The starting design is a 118-residue nanobody, and its target is a pterin-binding domain-containing protein. The nanobody sits across a helical stretch of the target and a neighbouring loop and strand, touching it with all three CDRs. The structures here are computed rather than measured, and every verdict on binding is a prediction drawn from the modelled interface.

Target sequence: MVTKALFVRLEAKPGKEQEVEDFLMGGLPLVEQEPATIAWFGLKIAPSVYGIFDAFPDDAGRKAHLSGKVAEALMAKAPELFAHSPEIMNIDVLAAKLPS

Starting nanobody: QVQLVQSGGGLVQAGGSLRLSCAASVRLDDIAVSGWYRQAPGKQRELVADIILAGGTWYADSGKGRFTISRDNAKNTVYLQMNRLKPEDTAVYYCHALEVSVPGEPAWGQGTQVTVSS

Co-folded model of the target and the binder:
């Protein structure tokens, strides 16, 4: 059951689009080690616009993710890859359907 | 909503330094992201620096290499150290913070004036 989520908007620098896509695909092994990150999606939203959507059981799970290795890796790469600071949105999940 | 109280601005000559402070009403480990925007007269507000809970930082090109964002958890305070200041750094600086547990938009500090004379 998930009650909290994050959306992170990522805008690639011109010419960095493939590197952003590679970074997002490479995030999966790191997030697999986060037991409180119940769902995680690397997203391509539009040309040069990407995102991450993830979901957690509660605030503690969201906090653990925000202090974890995926978040750390994102900010380490941000100056090289993104035109702007990653834009983070906190979300309350009102309804969810997940695989059983 | 977190309350943010700013201090540390003022008038400084070009080449000088200032440290801006942003004191939060909650523990910093409950803040997902915090940082500063600035707004010069007649210009749009622009992001200067962010720091996330994990400790990672982002800096705008205009201050990169001169500005450092940091946190003091014991004082619930986020700092912006600004070195080698230039007249074009003159602006009102606004801190912002997004709490881990609060959906929606970040909270904002009241603003502090930084004026760099040539």
């Amino acid at each position: 059951m998930v009650t909290k989520a994050l959306f992170v908007r990522l805008e690639a620098k011109p010419g960095k689009e493939q590197e952003v896509e590679d970074f997002l695909m490479g995030g999966l092994p790191l997030v697999e080690q986060e037991p409180a990150t119940i769902a995680w999606f690397g997203l391509k939203i539009a040309p040069s616009v990407y995102g991450i959507f993830d979901a957690f059981p509660d605030d503690a799970g969201r906090k653990a993710h925000l202090s974890g290795k995926v978040a750390e890796a994102l900010m380490a790469k941000a100056p090289e890859l993104f035109a702007h600071s990653p834009e983070i949105m906190n979300i309350d999940v009102l309804a969810a359907k997940l695989p059983s | 909503q977190v309350q943010l109280v700013q201090s540390g601005g003022g008038l400084v000559q070009a080449g000088g330094s200032l440290r801006l402070s942003c004191a939060a009403s909650v523990r910093l480990d409950d803040i997902a992201v915090s940082g500063w925007y600035r707004q010069a007269p007649g210009k749009q507000r622009e992001l200067v620096a962010d720091i996330i809970l994990a400790g990672g930082t982002w800096y705008a090109d205009s201050g990169k290499g001169r500005f450092t964002i940091s946190r003091d958890n014991a004082k619930n305070t986020v700092y912006l150290q600004m070195n080698r200041l230039k007249p074009e750094d003159t602006a009102v600086y606004y801190c912002h913070a997004l709490e881990v547990s609060v959906p929606g938009e970040p909270a904002w500090g009241q603003g502090t004036q930084v004026t760099v004379s040539s």

Residues are numbered sequentially along each chain, not by an antibody scheme. In CDR1, D29 and D30 form salt bridges with the target's K63. In CDR2, I52, L53 and A54 lie along the helical surface between the target's K63 and M75, while D50 and W58 meet the loop around its S85. CDR3 runs beside the strand carrying the target's I88, N90 and D92, making backbone hydrogen bonds to N90. Each round applies a mutation to the best nanobody so far, called the reference, and compares the two.

Round 1 tries E99Y in CDR3, and predicted affinity is lower. E99 hydrogen-bonds to the target's N90 through its backbone, which a tyrosine could in principle do too. The variant cannot be placed reliably on the target, however, so the contacts offer no explanation.

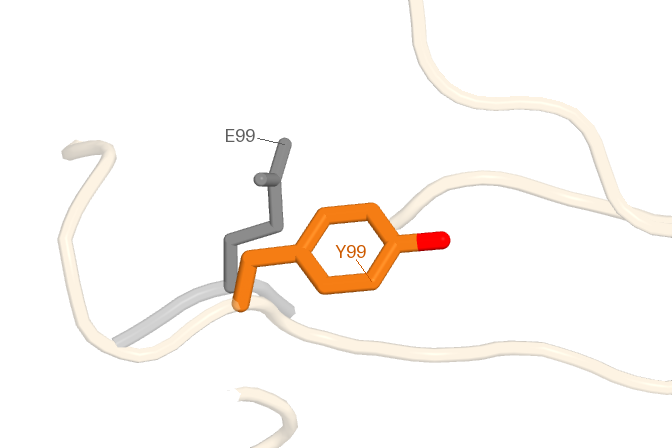
E99Y, with no target residue near enough to draw; in the close-ups, the old side chain is gray, the new one orange and target residues blue. These views use one predicted model apiece and draw its polar contacts as dashes; the text counts only contacts that most of the models share.

Round 2 makes P103A, further along CDR3. Predicted affinity is higher. The proline rests against the target's D92, and the alanine touches both I91 and D92. Removing the ring may let the loop settle more comfortably along the strand. The P103A design becomes the reference.

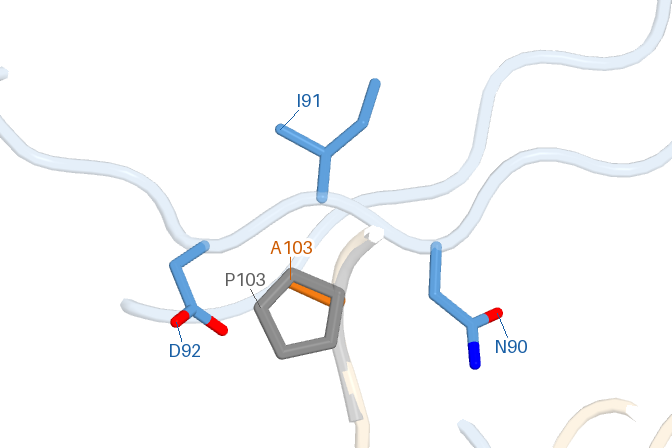
P103A beside the target's N90, I91 and D92.

With I52M in CDR2, round 3 gives a higher predicted affinity. Isoleucine contacts the target's A71 and M75, whereas methionine keeps M75 and reaches P86 and I88. The longer, unbranched side chain seems better able to span this hydrophobic patch between helix and strand. Elsewhere, the nanobody's S101 comes against the target's D59, and its A32 leaves the target's L66. I52M is carried forward.

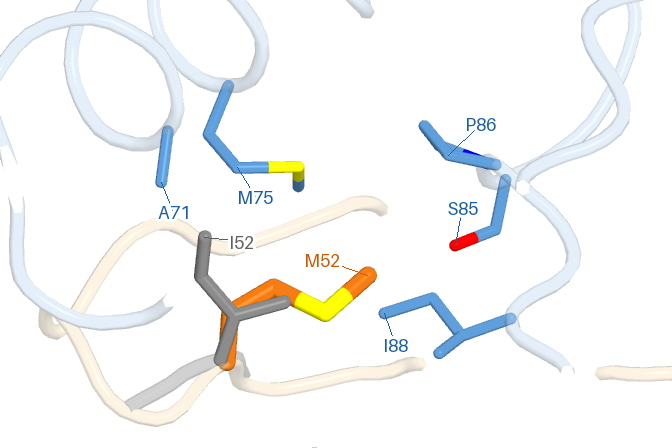
I52M among the target's A71, M75, S85, P86 and I88.

Round 4 tests S101Y in CDR3, and predicted affinity comes out lower. Serine and tyrosine both touch the target's D59, so the ring finds no new partner, and the nanobody's A54 loses contact with the target's S67. The added bulk may nudge the nanobody out of position. Serine stays.

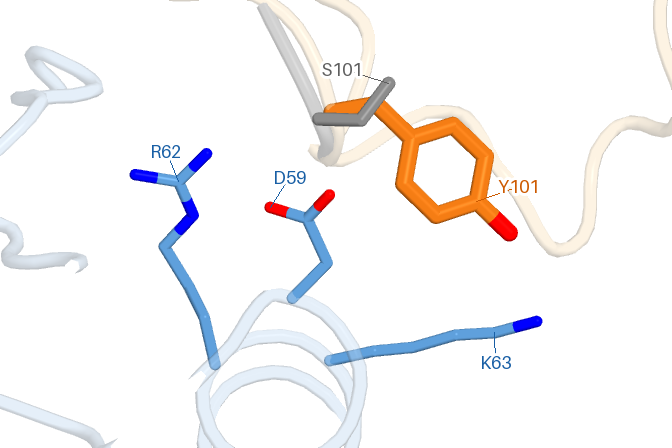
S101Y near the target's D59, R62 and K63.

In round 5, A103E leads to a higher predicted affinity. In the current reference, the alanine only grazes the target's N90 and D92. Glutamate lies along N90, I91 and D92 and forms salt bridges with the target's K4 and R62. It also comes close to the like charges of the target's D59 and D92, but a polar side chain with more reach appears to be worth that cost. The reference now carries M52 and E103.

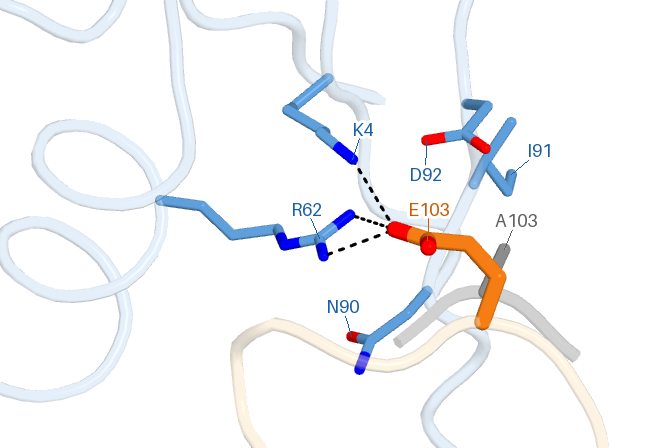
A103E with the target's K4, R62, N90, I91 and D92.

Round 6 brings W58I in CDR2, and predicted affinity is much lower. The tryptophan lies against the target's loop at H84 and S85, and with isoleucine the model finds no convincing way to dock the nanobody. A short, branched side chain probably cannot replace the broad face of the indole ring.

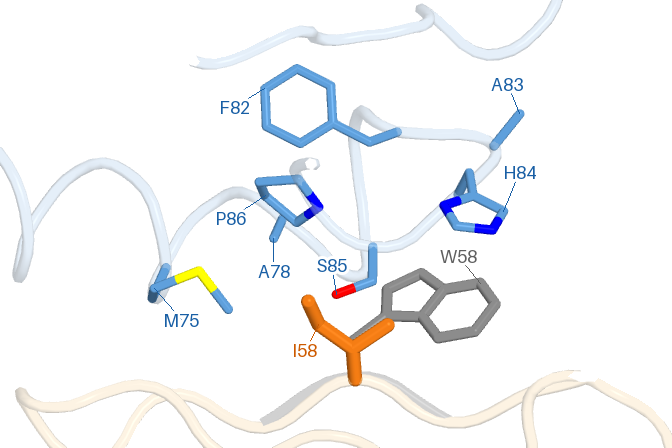
W58I, with the variant laid onto the earlier design's pose, beside the target's M75, A78 and F82 through P86.

A54Y, also in CDR2, follows in round 7 and gives a far lower predicted affinity. The alanine sits against A71 on the target's helix, and the tyrosine variant has no dependable binding pose. There is likely too little room for a ring so close to the helix.

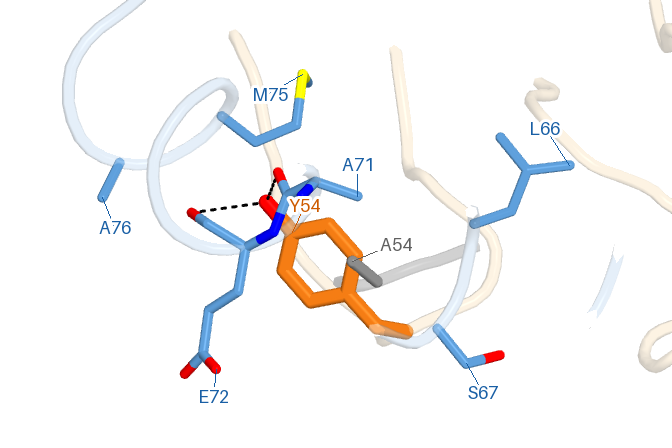
A54Y near the target's L66, S67, A71, E72, M75 and A76.

For D50L, the CDR2 mutation of round 8, predicted affinity is lower. Aspartate hydrogen-bonds to the target's S85, while leucine cannot and merely brushes M75 and S85. The nanobody's W58 gains the target's P79, but its V33 and L98 lose the target's I88 and its M52 loses P86. Giving up the polar link appears to loosen the hydrophobic contacts next door.

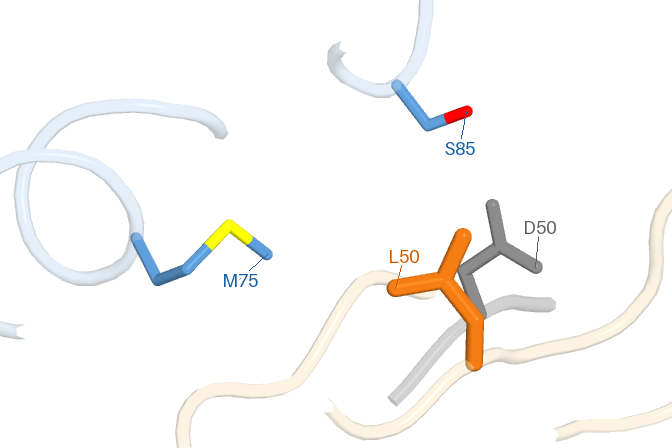
D50L with the target's M75 and S85.

Round 9 applies S101Y to the reference that now contains E103, and predicted affinity is much lower. As before, tyrosine touches only the target's D59, which serine already reaches. This time the contact lost is between the nanobody's V33 and the target's I88. That alone hardly explains the size of the drop, but the direction is the same in both backgrounds.

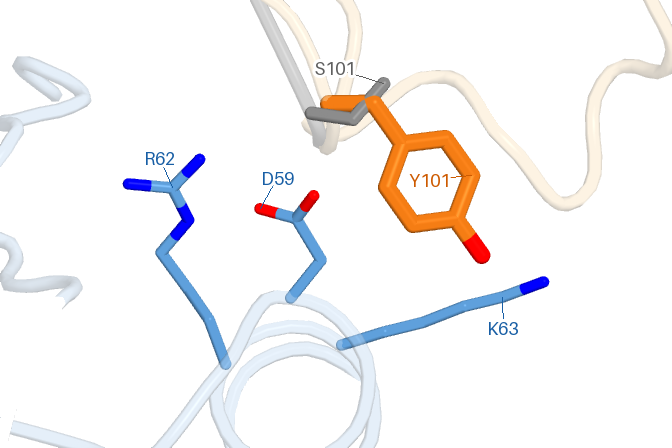
S101Y beside the target's D59, R62 and K63.

Round 10 puts S101L at the same position. Predicted affinity is again far lower. Serine's contact with the target's D59 gives way to a complex that cannot be modelled with confidence. Taken with the tyrosine results, this suggests that a large, mostly nonpolar side chain is a poor neighbour for that aspartate.

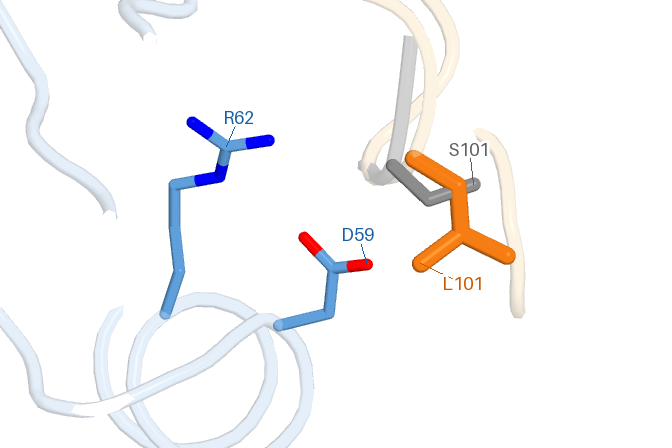
S101L near the target's D59 and R62.

In round 11, L53F in CDR2 yields a much lower predicted affinity. Leucine rests on the target's L66 and S67, and phenylalanine keeps both and adds K63. The contacts do not account for the loss, and they show that touching more of the target need not mean a better fit.

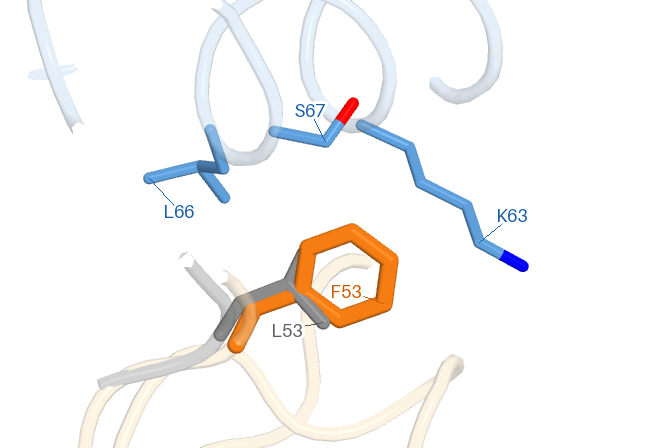
L53F against the target's K63, L66 and S67.

Round 12 makes G56S in CDR2, and predicted affinity is far lower. Glycine only skims the target's M75, while serine presses against it, and the interface shifts. The nanobody's W58 picks up the target's P79, and its G104 makes a backbone hydrogen bond with the target's N90. Meanwhile its V33, D50 and M52 lose packing against the target's I88, S85 and P86, respectively. Even a small side chain may crowd this spot, or the loop may need glycine's flexibility.

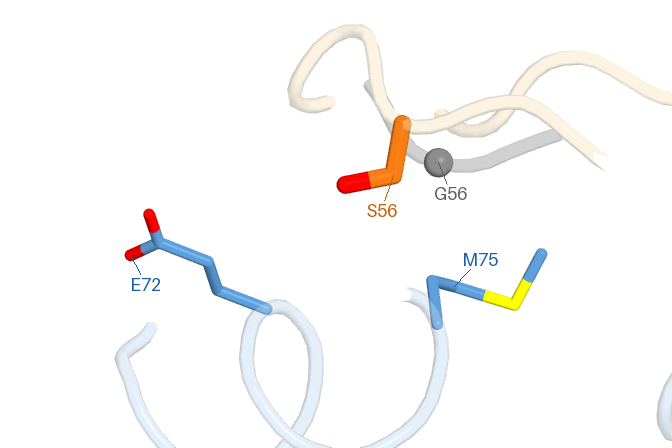
G56S with the target's E72 and M75.

D29Q in CDR1 is the mutation for round 13, and predicted affinity is about the same. In this reference, D29 hydrogen-bonds to the target's K63 through its backbone, and glutamine does likewise. That probably explains why the charge can go at little cost. The reference keeps D29.

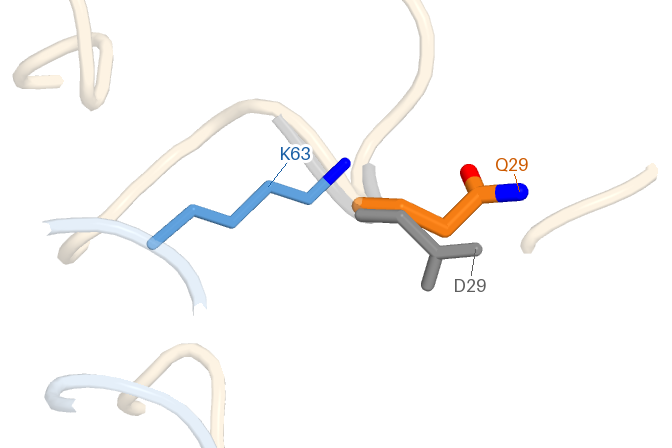
D29Q beside the target's K63.

Round 14 tests L98W in CDR3, with a much lower predicted affinity as the result. Leucine lies against the target's I88 and N90, but the tryptophan variant settles into no trustworthy pose. A wide, rigid ring may not fit against this strand.

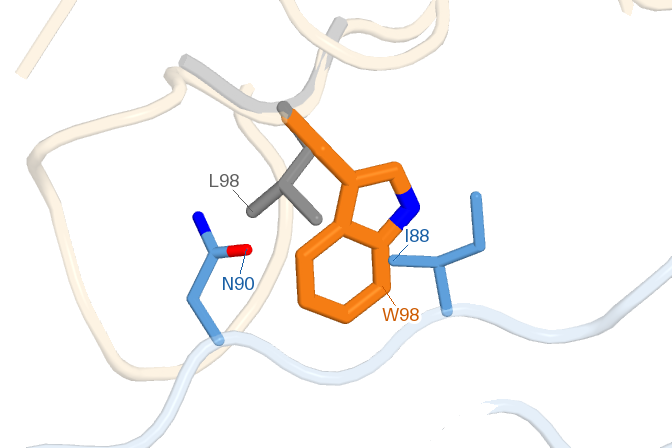
L98W near the target's I88 and N90.

Round 15 returns to CDR2 with M52F, and predicted affinity is higher. Phenylalanine touches the same target residues as methionine, M75, P86 and I88, so any local gain presumably comes from filling the patch more fully. The nanobody's A32 regains the target's L66, and its A54 reaches the target's E72. Its D29 loses the backbone bond to the target's K63, and its D50 no longer packs against S85, though that hydrogen bond remains. F52 joins E103 in the reference.

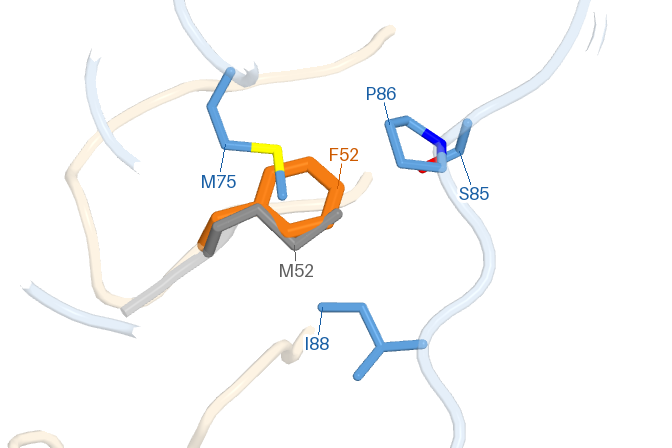
M52F among the target's M75, S85, P86 and I88.

With L98R in round 16, predicted affinity is essentially unchanged. Leucine here contacts the target's I88. Arginine keeps that contact, adds N90 and hydrogen-bonds to the backbone of I88. Since this long, flexible side chain is tolerated, tryptophan's problem was more likely shape than length. The reference retains leucine.

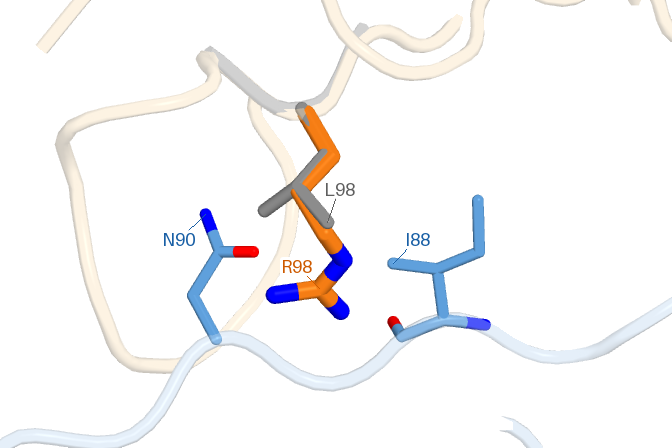
L98R with the target's I88 and N90.

Round 17 tries A54S, and predicted affinity stays about level. Serine touches the target's A71 and E72 just as alanine does, although the nanobody's A32 slips off the target's L66. Set beside A54Y, this suggests that small size matters more here than polarity. Alanine stays.

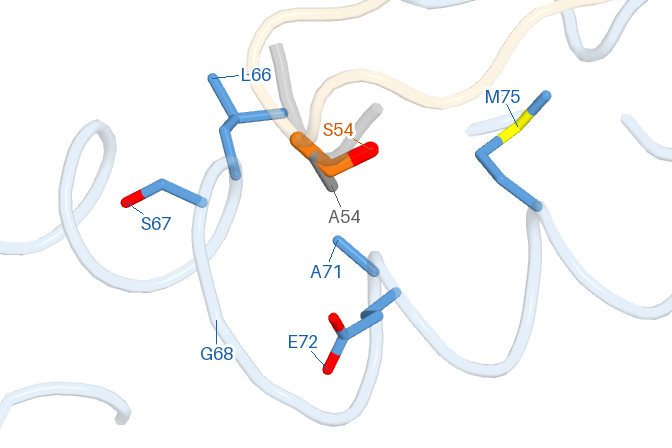
A54S near the target's L66, S67, G68, A71, E72 and M75.

In round 18, E103T leaves predicted affinity much as it was. Threonine gives up the salt bridges to the target's K4 and R62 and the contacts with N90 and I91, but it hydrogen-bonds to D92 and no longer sets a negative charge near D59 and D92. The nanobody's V100 also packs against the target's R62. These changes seem to balance, so the salt bridges are not the only way to serve this site. The reference keeps E103.

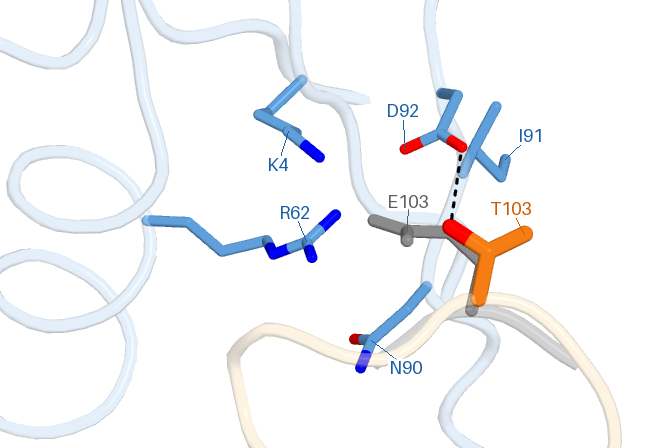
E103T with the target's K4, R62, N90, I91 and D92.

The best design overall is the one from round 15, which differs from the start by I52F+P103E. Its predicted affinity is far higher than that of the starting nanobody, and its interface is modelled with confidence.

Final nanobody: QVQLVQSGGGLVQAGGSLRLSCAASVRLDDIAVSGWYRQAPGKQRELVADIFLAGGTWYADSGKGRFTISRDNAKNTVYLQMNRLKPEDTAVYYCHALEVSVEGEPAWGQGTQVTVSS

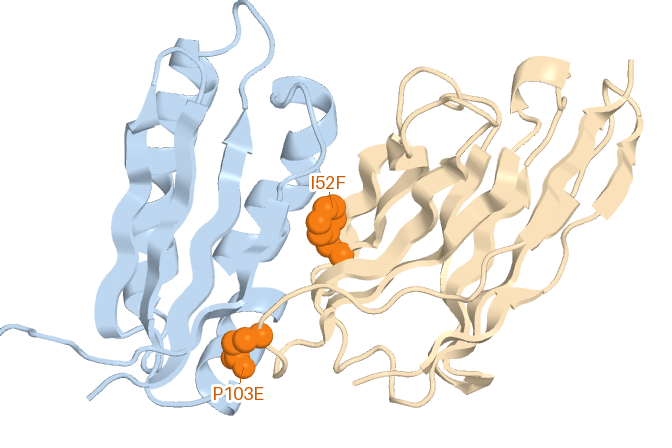
The final complex, with the target pale blue, the nanobody pale orange and the side chains that differ from the start shown as orange spheres.

Against this target, the predictions favor a large hydrophobic side chain at nanobody position 52 to cover the target's M75, P86 and I88, with phenylalanine the best of those tried. They favor keeping W58 across the target's A78, P79 and F82 through S85, and D50 as a hydrogen-bond partner for S85. At position 103, they favor a polar residue that engages the target's charged patch, either glutamate reaching K4 and R62 or threonine bonding to D92. The final model also rests on backbone hydrogen bonds from the nanobody's E99 and V102 to the target's N90 and from V100 to R62, and on a salt bridge from its D30 to the target's K63.

Around these anchors, the predictions favor little added bulk on the nanobody: glycine at 56, alanine or serine at 54, serine at 101 and leucine at 53. Position 98 accepts leucine or arginine, and position 29 accepts aspartate or glutamine. The changes they disfavor are aromatic rings at 53, 54, 98, 99 and 101, leucine at 50 or 101, serine at 56 and isoleucine in place of W58.